Antibody variants against a DRBM domain-containing protein

The target is a DRBM domain-containing protein from Pseudomonadota: MKKADPVLNYEEFPHLCYDVVKIEKAELPSGGSNGTCYRYVVANSVSSVTGYRQGTKREVTQYCAALIVDLNLRTIPKKKV

The starting antibody Fv, numbered sequentially along each chain: VH: QVQLQQWGAGLLKPSETLSLTCAVYGGSLSGYYWSWIRQPPGKGLEWIGEIDHSGSTNYNPSLKSRVTMSVDTSKNQFSLKVSSVTAADTAVYFCARALGRGLWLDVWGKGTTVTVSS VL: QSVLTQPPSASGTPGQRVSISCSGSSSNIGIANVWWYQQLPGTAPKLLIFHNNVRPSGVPDRFSGSKSGTSASLAISGLRSEDEADYYCAARDVDLGMNVFGTGTKVTVL

The predicted pose of the binder on its target:
Amino acid sequence: MKKADPVLNYEEFPHLCYDVVKIEKAELPSGGSNGTCYRYVVANSVSSVTGYRQGTKREVTQYCAALIVDLNLRTIPKKKV
Amino acid sequence: QVQLQQWGAGLLKPSETLSLTCAVYGGSLSGYYWSWIRQPPGKGLEWIGEIDHSGSTNYNPSLKSRVTMSVDTSKNQFSLKVSSVTAADTAVYFCARALGRGLWLDVWGKGTTVTVSS
Amino acid sequence: QSVLTQPPSASGTPGQRVSISCSGSSSNIGIANVWWYQQLPGTAPKLLIFHNNVRPSGVPDRFSGSKSGTSASLAISGLRSEDEADYYCAARDVDLGMNVFGTGTKVTVL
């Protein structure tokens, strides 16, 4: 049975809403590289997530967009219908 | 609730350093980013930069060479300096709280008019 | 130079619907959420819309936002004289690592 996507309560919990803060070119912490690497930061008011991802700027940008969707699903309370 | 009160010198000569301070009442500096925004007369808003309670900064790249922001946690204040001002720096300067680390500006100061005379 | 482009003006008569476009790019509106600010004459901006289409408490439901691709739109239905103000869109630009504002739209109520 298919479940409808939950509706998140952004109105009551704006401080929990994650968004992308920064994507900047970087070296991997391990020092290996077969291409470009980016350091990203996604955050809300109480927490931040910093990571490194190898790929093109477009690929890392798309990864960050998906990451904030997933974080908001896990963090922001759902609305009752 | 949280209120921002700002002050600083409003009249400068070219080459001087602009210095503004914003005090935070009814809340703590920690857990938020604190921003400066300016608006030249009759023009739009320009984001200058942001700072957190630890002093970590992020500046508009076009202004970065002239801009310094600082925080004084003991006074619950944050500050902006813009060096080597010209007439192009004439604007109303606002401090603001960023809801979300570097995101929404939900609380704004009333603004400080800064004029750089020639 | 502004990164987000808005029409310089928009107008309507009381009760009409006015829409304001905001044109960005894949580094800002294409990935980041959109905010909207209302600035009444002589005042600081006030947050009107966040997360593309969410109204903070106290904002009338005649204000609505939307986002599609690299563009966003603010609509004001049931236009009222107190809606006469400047309106700015905003977003994070991840390439620049900064918040960027739109060029601003002056709404006039005729």
């Amino acid at each position: 049975m298919k479940k409808a996507d939950p509706v998140l309560n952004y109105e009551e919990f704006p401080h929990l809403c994650y968004d992308v803060v920064k994507i900047e070119k970087a070296e991997l912490p391990s020092g290996g590289s077969n291409g470009t690497c980016y350091r990203y930061v996604v955050a809300n008011s109480v927490s931040s997530v910093t990571g490194y991802r190898q790929g093109t700027k477009r690929e890392v940008t798309q990864y960050c967009a998906a990451l904030i969707v997933d974080l908001n699903l896990r963090t922001i309370p759902k609305k009752k219908v | 609730q949280v209120q921002l009160q700002q002050w600083g010198a409003g009249l400068l000569k070219p080459s001087e350093t602009l210095s503004l301070t914003c005090a935070v009442y009814g809340g703590s500096l920690s857990g938020y980013y604190w921003s400066w925004i300016r608006q030249p007369p009759g023009k739009g808003l320009e984001w200058i930069g942001e700072i957190d309670h630890s002093g970590s900064t992020n500046y508009n790249p076009s202004l970065k060479s002239r801009v310094t922001m600082s925080v004084d946690t003991s006074k619950n204040q944050f500050s902006l300096k813009v060096s080597s001002v010209t007439a192009a720096d004439t604007a109303v300067y606002f401090c603001a709280r960023a809801l979300g680390r570097g995101l929404w500006l939900d609380v704004w100061g009333k603004g400080t008019t800064v004029t750089v005379s020639s | 130079q502004s990164v987000l482009t808005q029409p310089p003006s928009a107008s309507g008569t009381p009760g009409q619907r006015v829409s304001i476009s905001c044109s960005g790019s894949s580094s800002n509106i294409g990935i980041a959420n959109v905010w909207w600010y209302q600035q009444l004459p002589g005042t600081a901006p006030k947050l009107l819309i966040f997360h593309n289409n969410v109204r903070p408490s106290g904002v009338p439901d005649r204000f609505s936002g939307s986002k599609s691709g690299t563009s966003a739109s603010l609509a004001i239905s049931g236009l009222r004289s107190e809606d006469e103000a400047d309106y700015y869109c905003a977003a994070r630009d991840v390439d620049l690592g900064m918040n960027v504002f739109g060029t601003g739209t002056k709404v006039t109520v005729l």

All structures and changes in binding here come from computation, not measurement.

The first variant is heavy p.Arg101Lys, in CDR-H3, where arginine rests against target Ala43 and hydrogen-bonds to the backbone of target Asn44. This form of the binder is predicted to grip the target more tightly, and becomes the baseline. Lysine only grazes target Val21 and Ala43, so the contacts do not explain the gain.

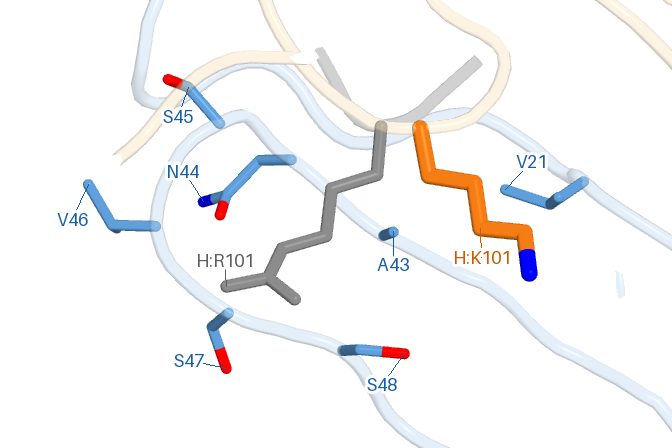
Heavy p.Arg101Lys, with the old side chain gray, the new one orange, and target residues including Val21, Ala43 and Asn44 blue. Here and below, any dashes link polar atoms that lie close in one sampled model; the description keeps to bonds found in a majority of the models.

Next, light p.Ile31Tyr accompanies light p.Val94Glu. In CDR-L1, Ile31 touches target Val20, Thr61, Cys64 and Ala65; in CDR-L3, Val94 lies along the target strand from Val20 to Ile23, sharing a backbone hydrogen bond with Ile23. With both substitutions present, predicted binding appears greatly diminished. No reliable pose emerges. Added bulk or charge may suit these largely nonpolar surroundings poorly.

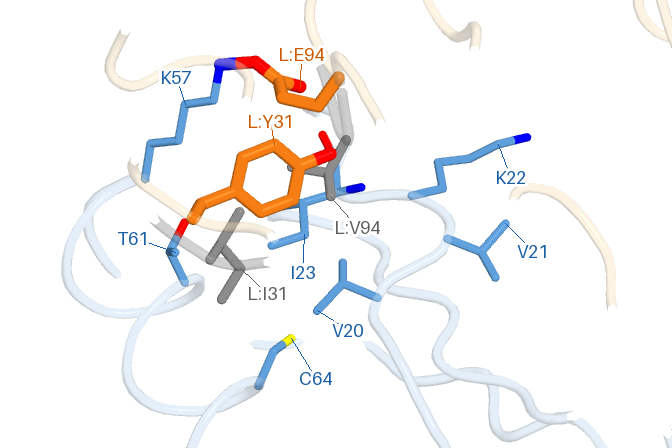
Light p.Ile31Tyr and p.Val94Glu with target Val20, Ile23, Thr61 and Cys64.

Light p.Ala32Arg and p.Arg92Tyr replace a CDR-L1 alanine that brushes target Asp19 and Val20, and a CDR-L3 arginine that leans on target Val21 and hydrogen-bonds to its backbone. Their computed effect: probable severe impairment. The binder cannot be placed with confidence; crowding or the loss of that bond could be responsible.

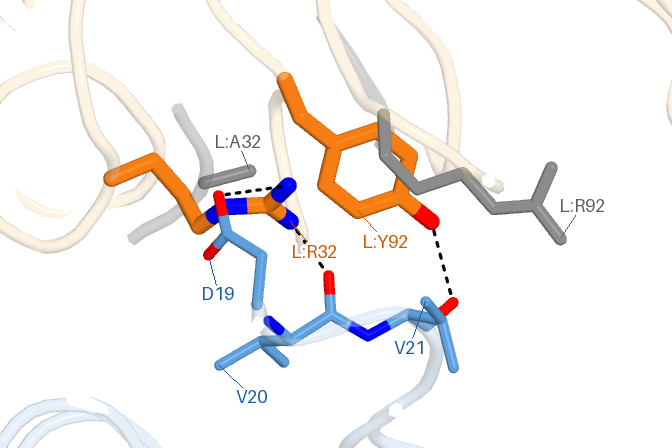
Light p.Ala32Arg and p.Arg92Tyr with target Asp19, Val20 and Val21.

Heavy p.Gly31Leu and p.Leu103Trp enlarge a CDR-H1 glycine that skims target Ser45 and a CDR-H3 leucine that sits against target Asn44. In this variant, predicted recognition of the target is much poorer. Either larger side chain might not fit, but there is no dependable structure to check.

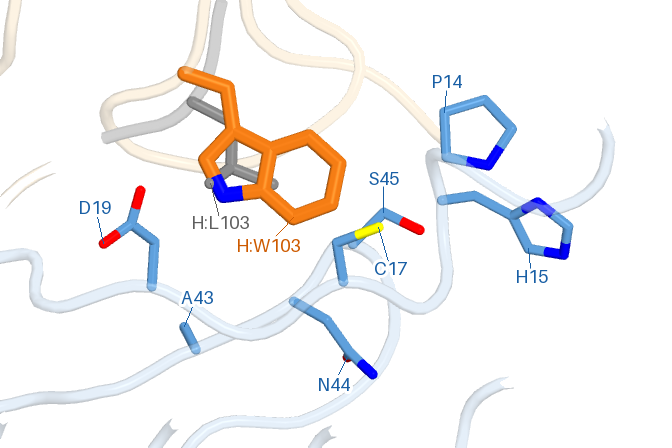
Heavy p.Leu103Trp with target Cys17, Asp19, Asn44 and Ser45.

Heavy p.Gly100Ser comes with light p.Asp95Glu. The CDR-H3 glycine lightly touches target Asn44 and Ser45, while the CDR-L3 aspartate forms a salt bridge with target Lys57. In this model, the pair appears to leave the binder worse at binding. Serine packs against target Asn44 and makes a backbone hydrogen bond to Ser45, and glutamate keeps the bridge, so the contacts offer no clear cause.

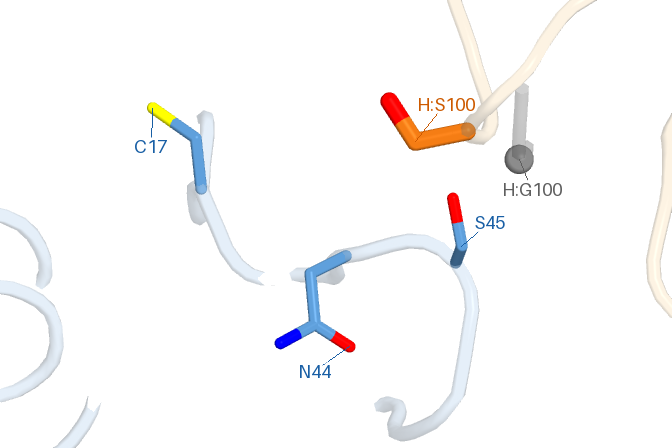
Heavy p.Gly100Ser with target Cys17, Asn44 and Ser45.

Light p.Asn33Ser and p.Gly97Pro follow. Asn33, in CDR-L1, nestles against target Asp19 and forms both backbone and side-chain hydrogen bonds with it; Gly97, in CDR-L3, hardly reaches target Val21. This form is expected to hold the target more tightly, and both substitutions join the baseline. Serine keeps the bonds with a smaller side chain, while proline meets target Lys22 and may stiffen its loop. Either could contribute.

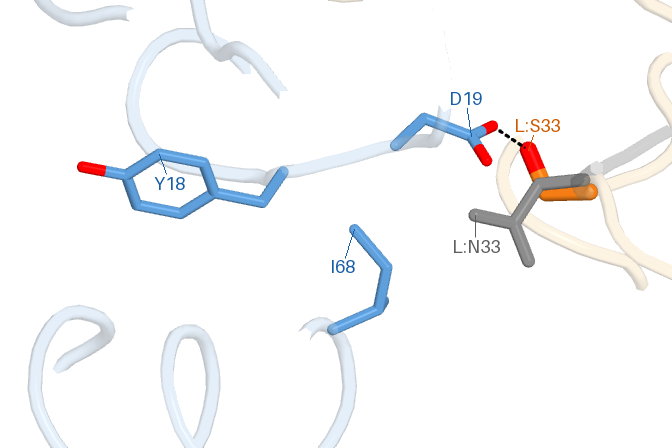
Light p.Asn33Ser with target Tyr18, Asp19 and Ile68.

Heavy p.Gly102Ala adds a methyl group at a CDR-H3 position with no consistent target contact. In its presence, modelled binding appears essentially unaffected, and the baseline keeps glycine. Alanine reaches target Asn44, suggesting room for a small side chain but little reward.

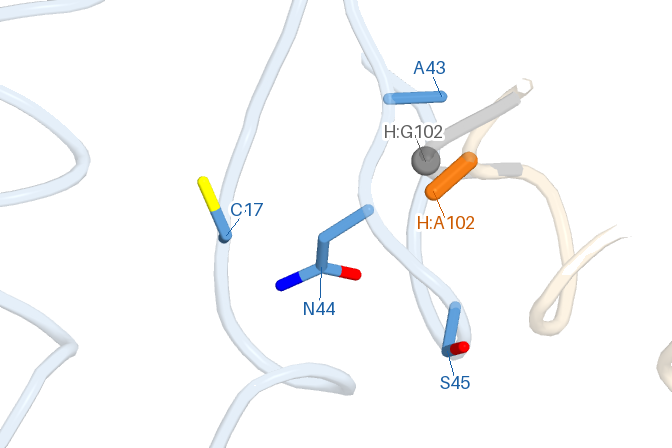
Heavy p.Gly102Ala with target Ala43, Asn44 and Ser45.

Light p.Pro97Asp replaces the proline lying against target Lys22. Its predicted effect: a probable wash, so proline stays. Aspartate finds no lasting partner, despite the nearby lysine; light Ile31 shifts its packing, and light His51 loses its hydrogen bond to target Tyr10. The proline contact therefore seems dispensable.

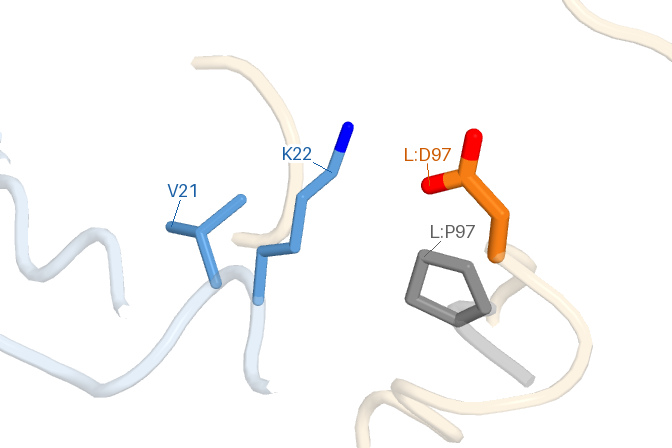
Light p.Pro97Asp with target Val21 and Lys22.

Light p.Arg92Lys keeps the charge of the arginine bonded to the backbone of target Val21. In this variant, computed recognition is poorer. Lysine still touches that valine but loses the hydrogen bond, and light Ile31 and Val94 give up some packing. Arginine's longer reach and flat guanidinium group probably matter more than charge alone.

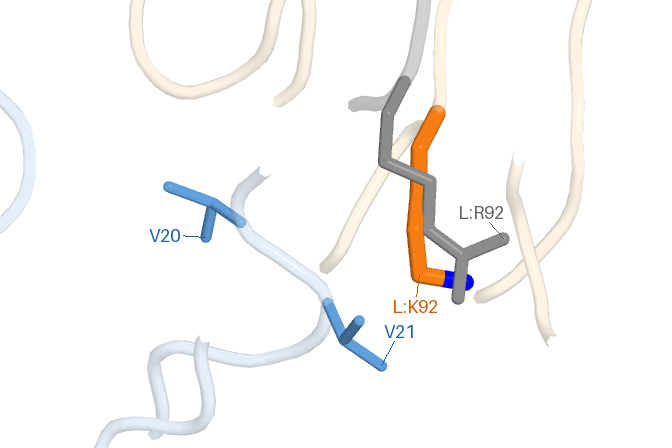
Light p.Arg92Lys with target Val20 and Val21.

Light p.Phe50Met changes a framework residue that rests on Tyr10 and Pro14, in a helical part of the target. In this model, it appears to leave the binder worse at binding. Methionine retains only the proline contact, and losses elsewhere include heavy Trp104 against target Cys17 and the bond from light His51 to target Tyr10. A rigid aromatic ring likely supports this patch better than a flexible chain.

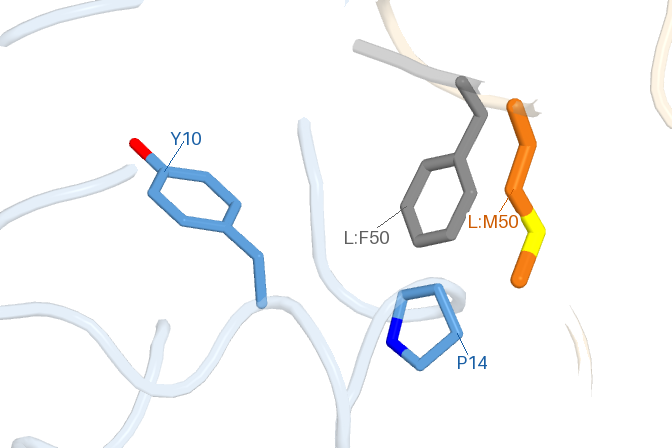
Light p.Phe50Met with target Tyr10 and Pro14.

Light p.Ser33Lys and p.Val94Tyr replace the serine bonded to target Asp19 and the valine running alongside target Val20 to Ile23. This form is predicted to grip far less tightly. It yields no trustworthy pose. Although lysine could in principle pair with aspartate, either new residue may be too large to lie against this strand.

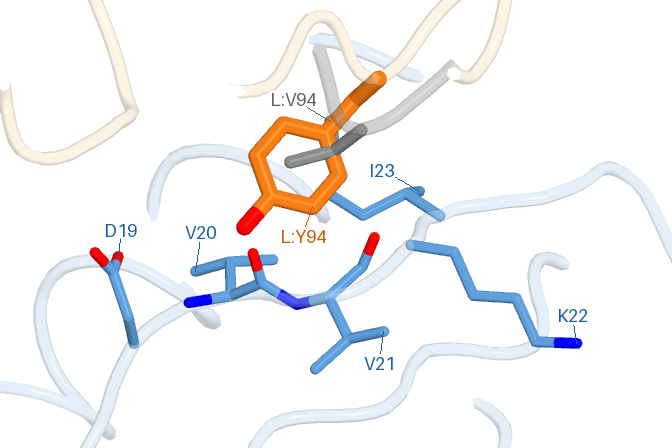
Light p.Val94Tyr, with the variant laid onto the baseline pose, beside target Asp19 through Ile23.

Light p.Ile31Phe puts a ring where isoleucine contacts target Val20, Thr61, Cys64 and Ala65. In its presence, predicted binding appears sharply diminished. Phenylalanine lies against target Val20, Ile23 and Thr61, and the pose shifts. Light His51 and Arg92 lose their hydrogen bonds, and light Val54 leaves target Glu11. The ring seems too bulky to fit without displacing the binder.

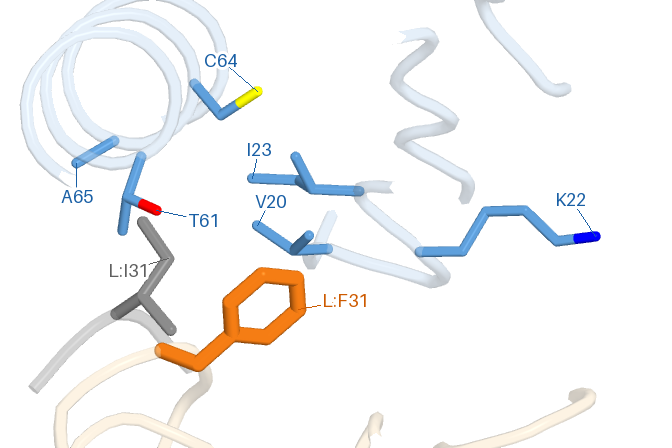
Light p.Ile31Phe with target Val20, Ile23, Thr61, Cys64 and Ala65.

Heavy p.Lys101His and light p.Ala32Tyr alter residues with only glancing contacts: lysine with target Val21, Ala43 and Asn44, and alanine with target Asp19. Their computed effect: probable major impairment. No convincing pose results. Both variants that enlarge light Ala32 fare badly, hinting at limited space, though neither isolates that position.

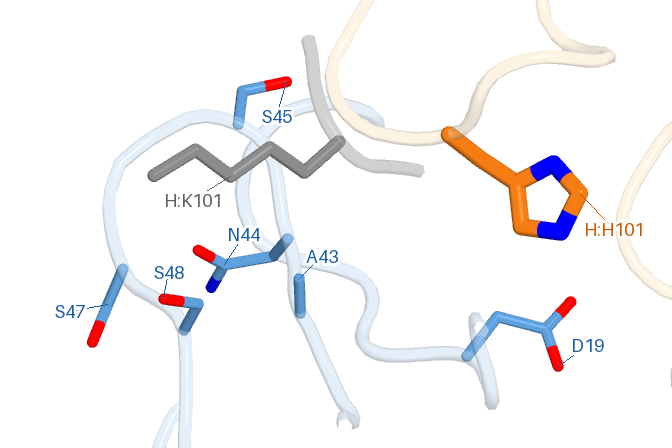
Heavy p.Lys101His, with the variant laid onto the baseline pose, beside target Asp19, Ala43 and Asn44.

Heavy p.Lys101Phe replaces the same loosely engaged lysine, while light p.Ile31Val trims the isoleucine between target Val20 and the helix bearing Thr61. In this variant, predicted recognition is about the same, and the baseline stands. Phenylalanine contacts target Val21, Ala43 and Ser48, while valine keeps only target Thr61. A gain may offset a loss, or both may be neutral.

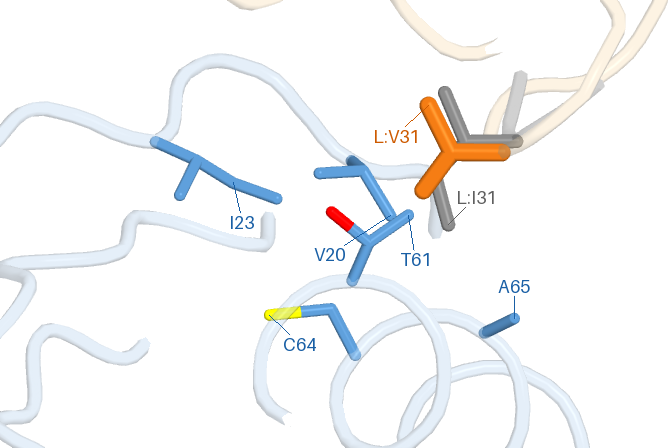
Light p.Ile31Val with target Val20, Thr61, Cys64 and Ala65.

Heavy p.Gly102Arg puts a long, charged side chain where glycine has no regular target partner. In this model, it appears to make the binder worse at binding. Arginine merely brushes target Val21, and light Ile31 loses target Cys64 and Ala65. Accommodating it may disturb the fit in a way that alanine does not.

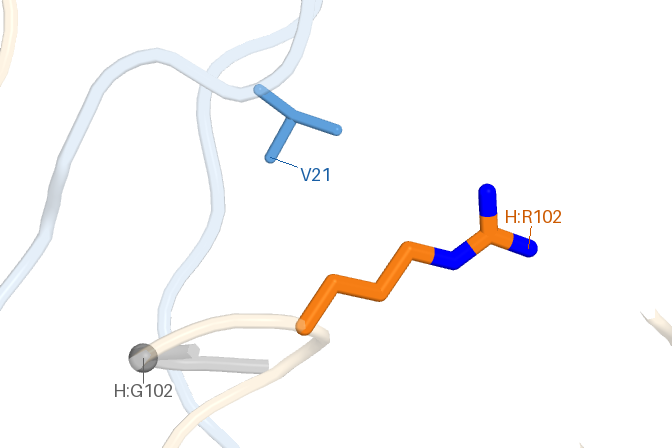
Heavy p.Gly102Arg near target Val21, with the old binder laid onto the new pose.

Heavy p.Lys101Leu swaps the lysine skimming target Val21, Ala43 and Asn44 for a branched hydrophobic residue. This form is expected to grip the target less tightly. Leucine packs against target Val21 and Ala43, so missing packing is an unlikely explanation. As with arginine, closer contact here need not help.

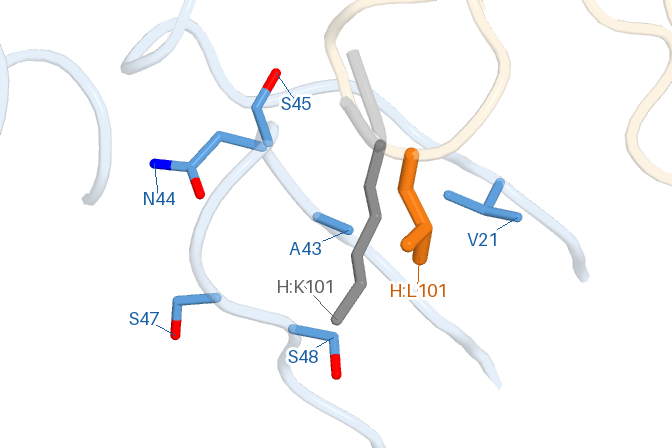
Heavy p.Lys101Leu with target Val21, Ala43 and Asn44.

Light p.Val94Leu lengthens the valine that follows target Val20 to Ile23 and bonds to the latter's backbone. In its presence, predicted binding appears enhanced, and it enters the baseline. Leucine touches only target Val21 and Lys22, without the backbone bond, while heavy Leu99 and light Ile31 lose some packing. These contacts do not account for the improvement.

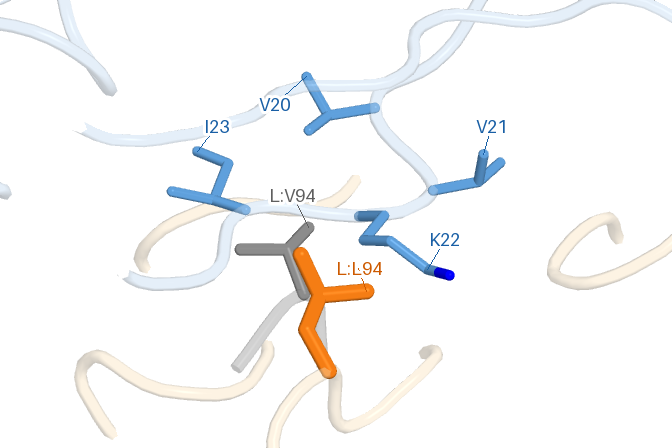
Light p.Val94Leu with target Val20 through Ile23.

Heavy p.Leu103Asn puts a polar amide in place of the leucine against target Asn44. Its predicted effect: probable impairment. Asparagine touches and hydrogen-bonds to target Asp19. Nearby, the backbone bond to target Ser45 passes from heavy Leu99 to heavy Gly100, and heavy Leu99 takes over target Pro14 from heavy Trp104. The new bond may not repay the cost of stripping water from the amide.

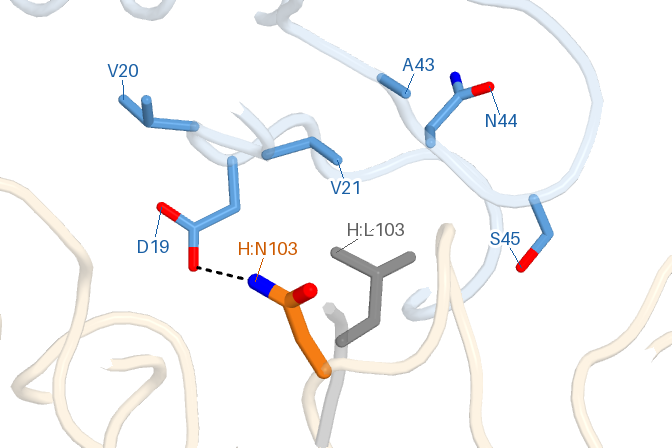
Heavy p.Leu103Asn with target Asp19, Asn44 and Ser45.

The best design carries heavy p.Arg101Lys with light p.Asn33Ser, p.Gly97Pro and p.Val94Leu. It has a confidently modelled interface and is predicted to bind far better than the start: VH: QVQLQQWGAGLLKPSETLSLTCAVYGGSLSGYYWSWIRQPPGKGLEWIGEIDHSGSTNYNPSLKSRVTMSVDTSKNQFSLKVSSVTAADTAVYFCARALGKGLWLDVWGKGTTVTVSS VL: QSVLTQPPSASGTPGQRVSISCSGSSSNIGIASVWWYQQLPGTAPKLLIFHNNVRPSGVPDRFSGSKSGTSASLAISGLRSEDEADYYCAARDLDLPMNVFGTGTKVTVL

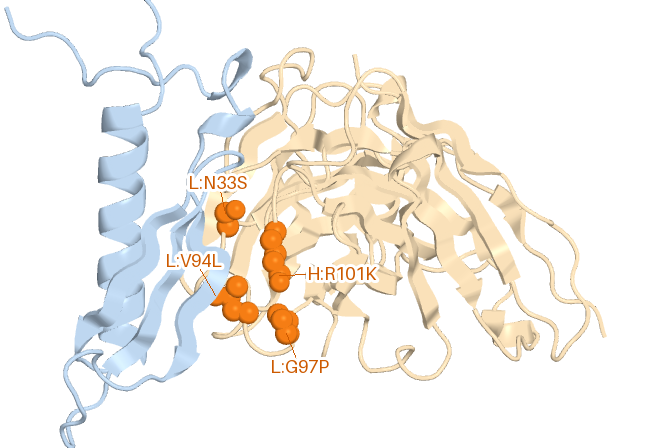
The final complex, with the target pale blue, the binder pale orange, and side chains that differ from the start as orange spheres.

The predictions favor a binder whose light chain follows the target strand from Asp19 to Lys22. Compact, polar light Ser33 bonds to target Asp19, aliphatic light Ile31 covers target Val20, and light Leu94 meets target Val21 and Lys22. Arginine is preferred to lysine at light position 92, although it is not among the final model's main contacts. Acidic light Asp95 pairs with target Lys57.

Around target Tyr10, Pro14 and Cys17, the favored design presents the rings of light Phe50, light His51 and heavy Trp104, helped by light Val54; of these, only Phe50 is tested by substitution. At the target's Asn44 and Ser45 loop, it uses hydrophobic heavy Leu103 and the backbone of heavy Leu99. Lysine does better than arginine or leucine at heavy position 101, and glycine or alanine suits heavy position 102.

The predictions argue against a ring at light position 31, methionine at light 50, arginine at heavy 102 and asparagine at heavy 103. Large residues at light 32 and 33, glutamate or tyrosine at light 94, and tryptophan at heavy 103 also look risky, though that evidence comes only from paired substitutions.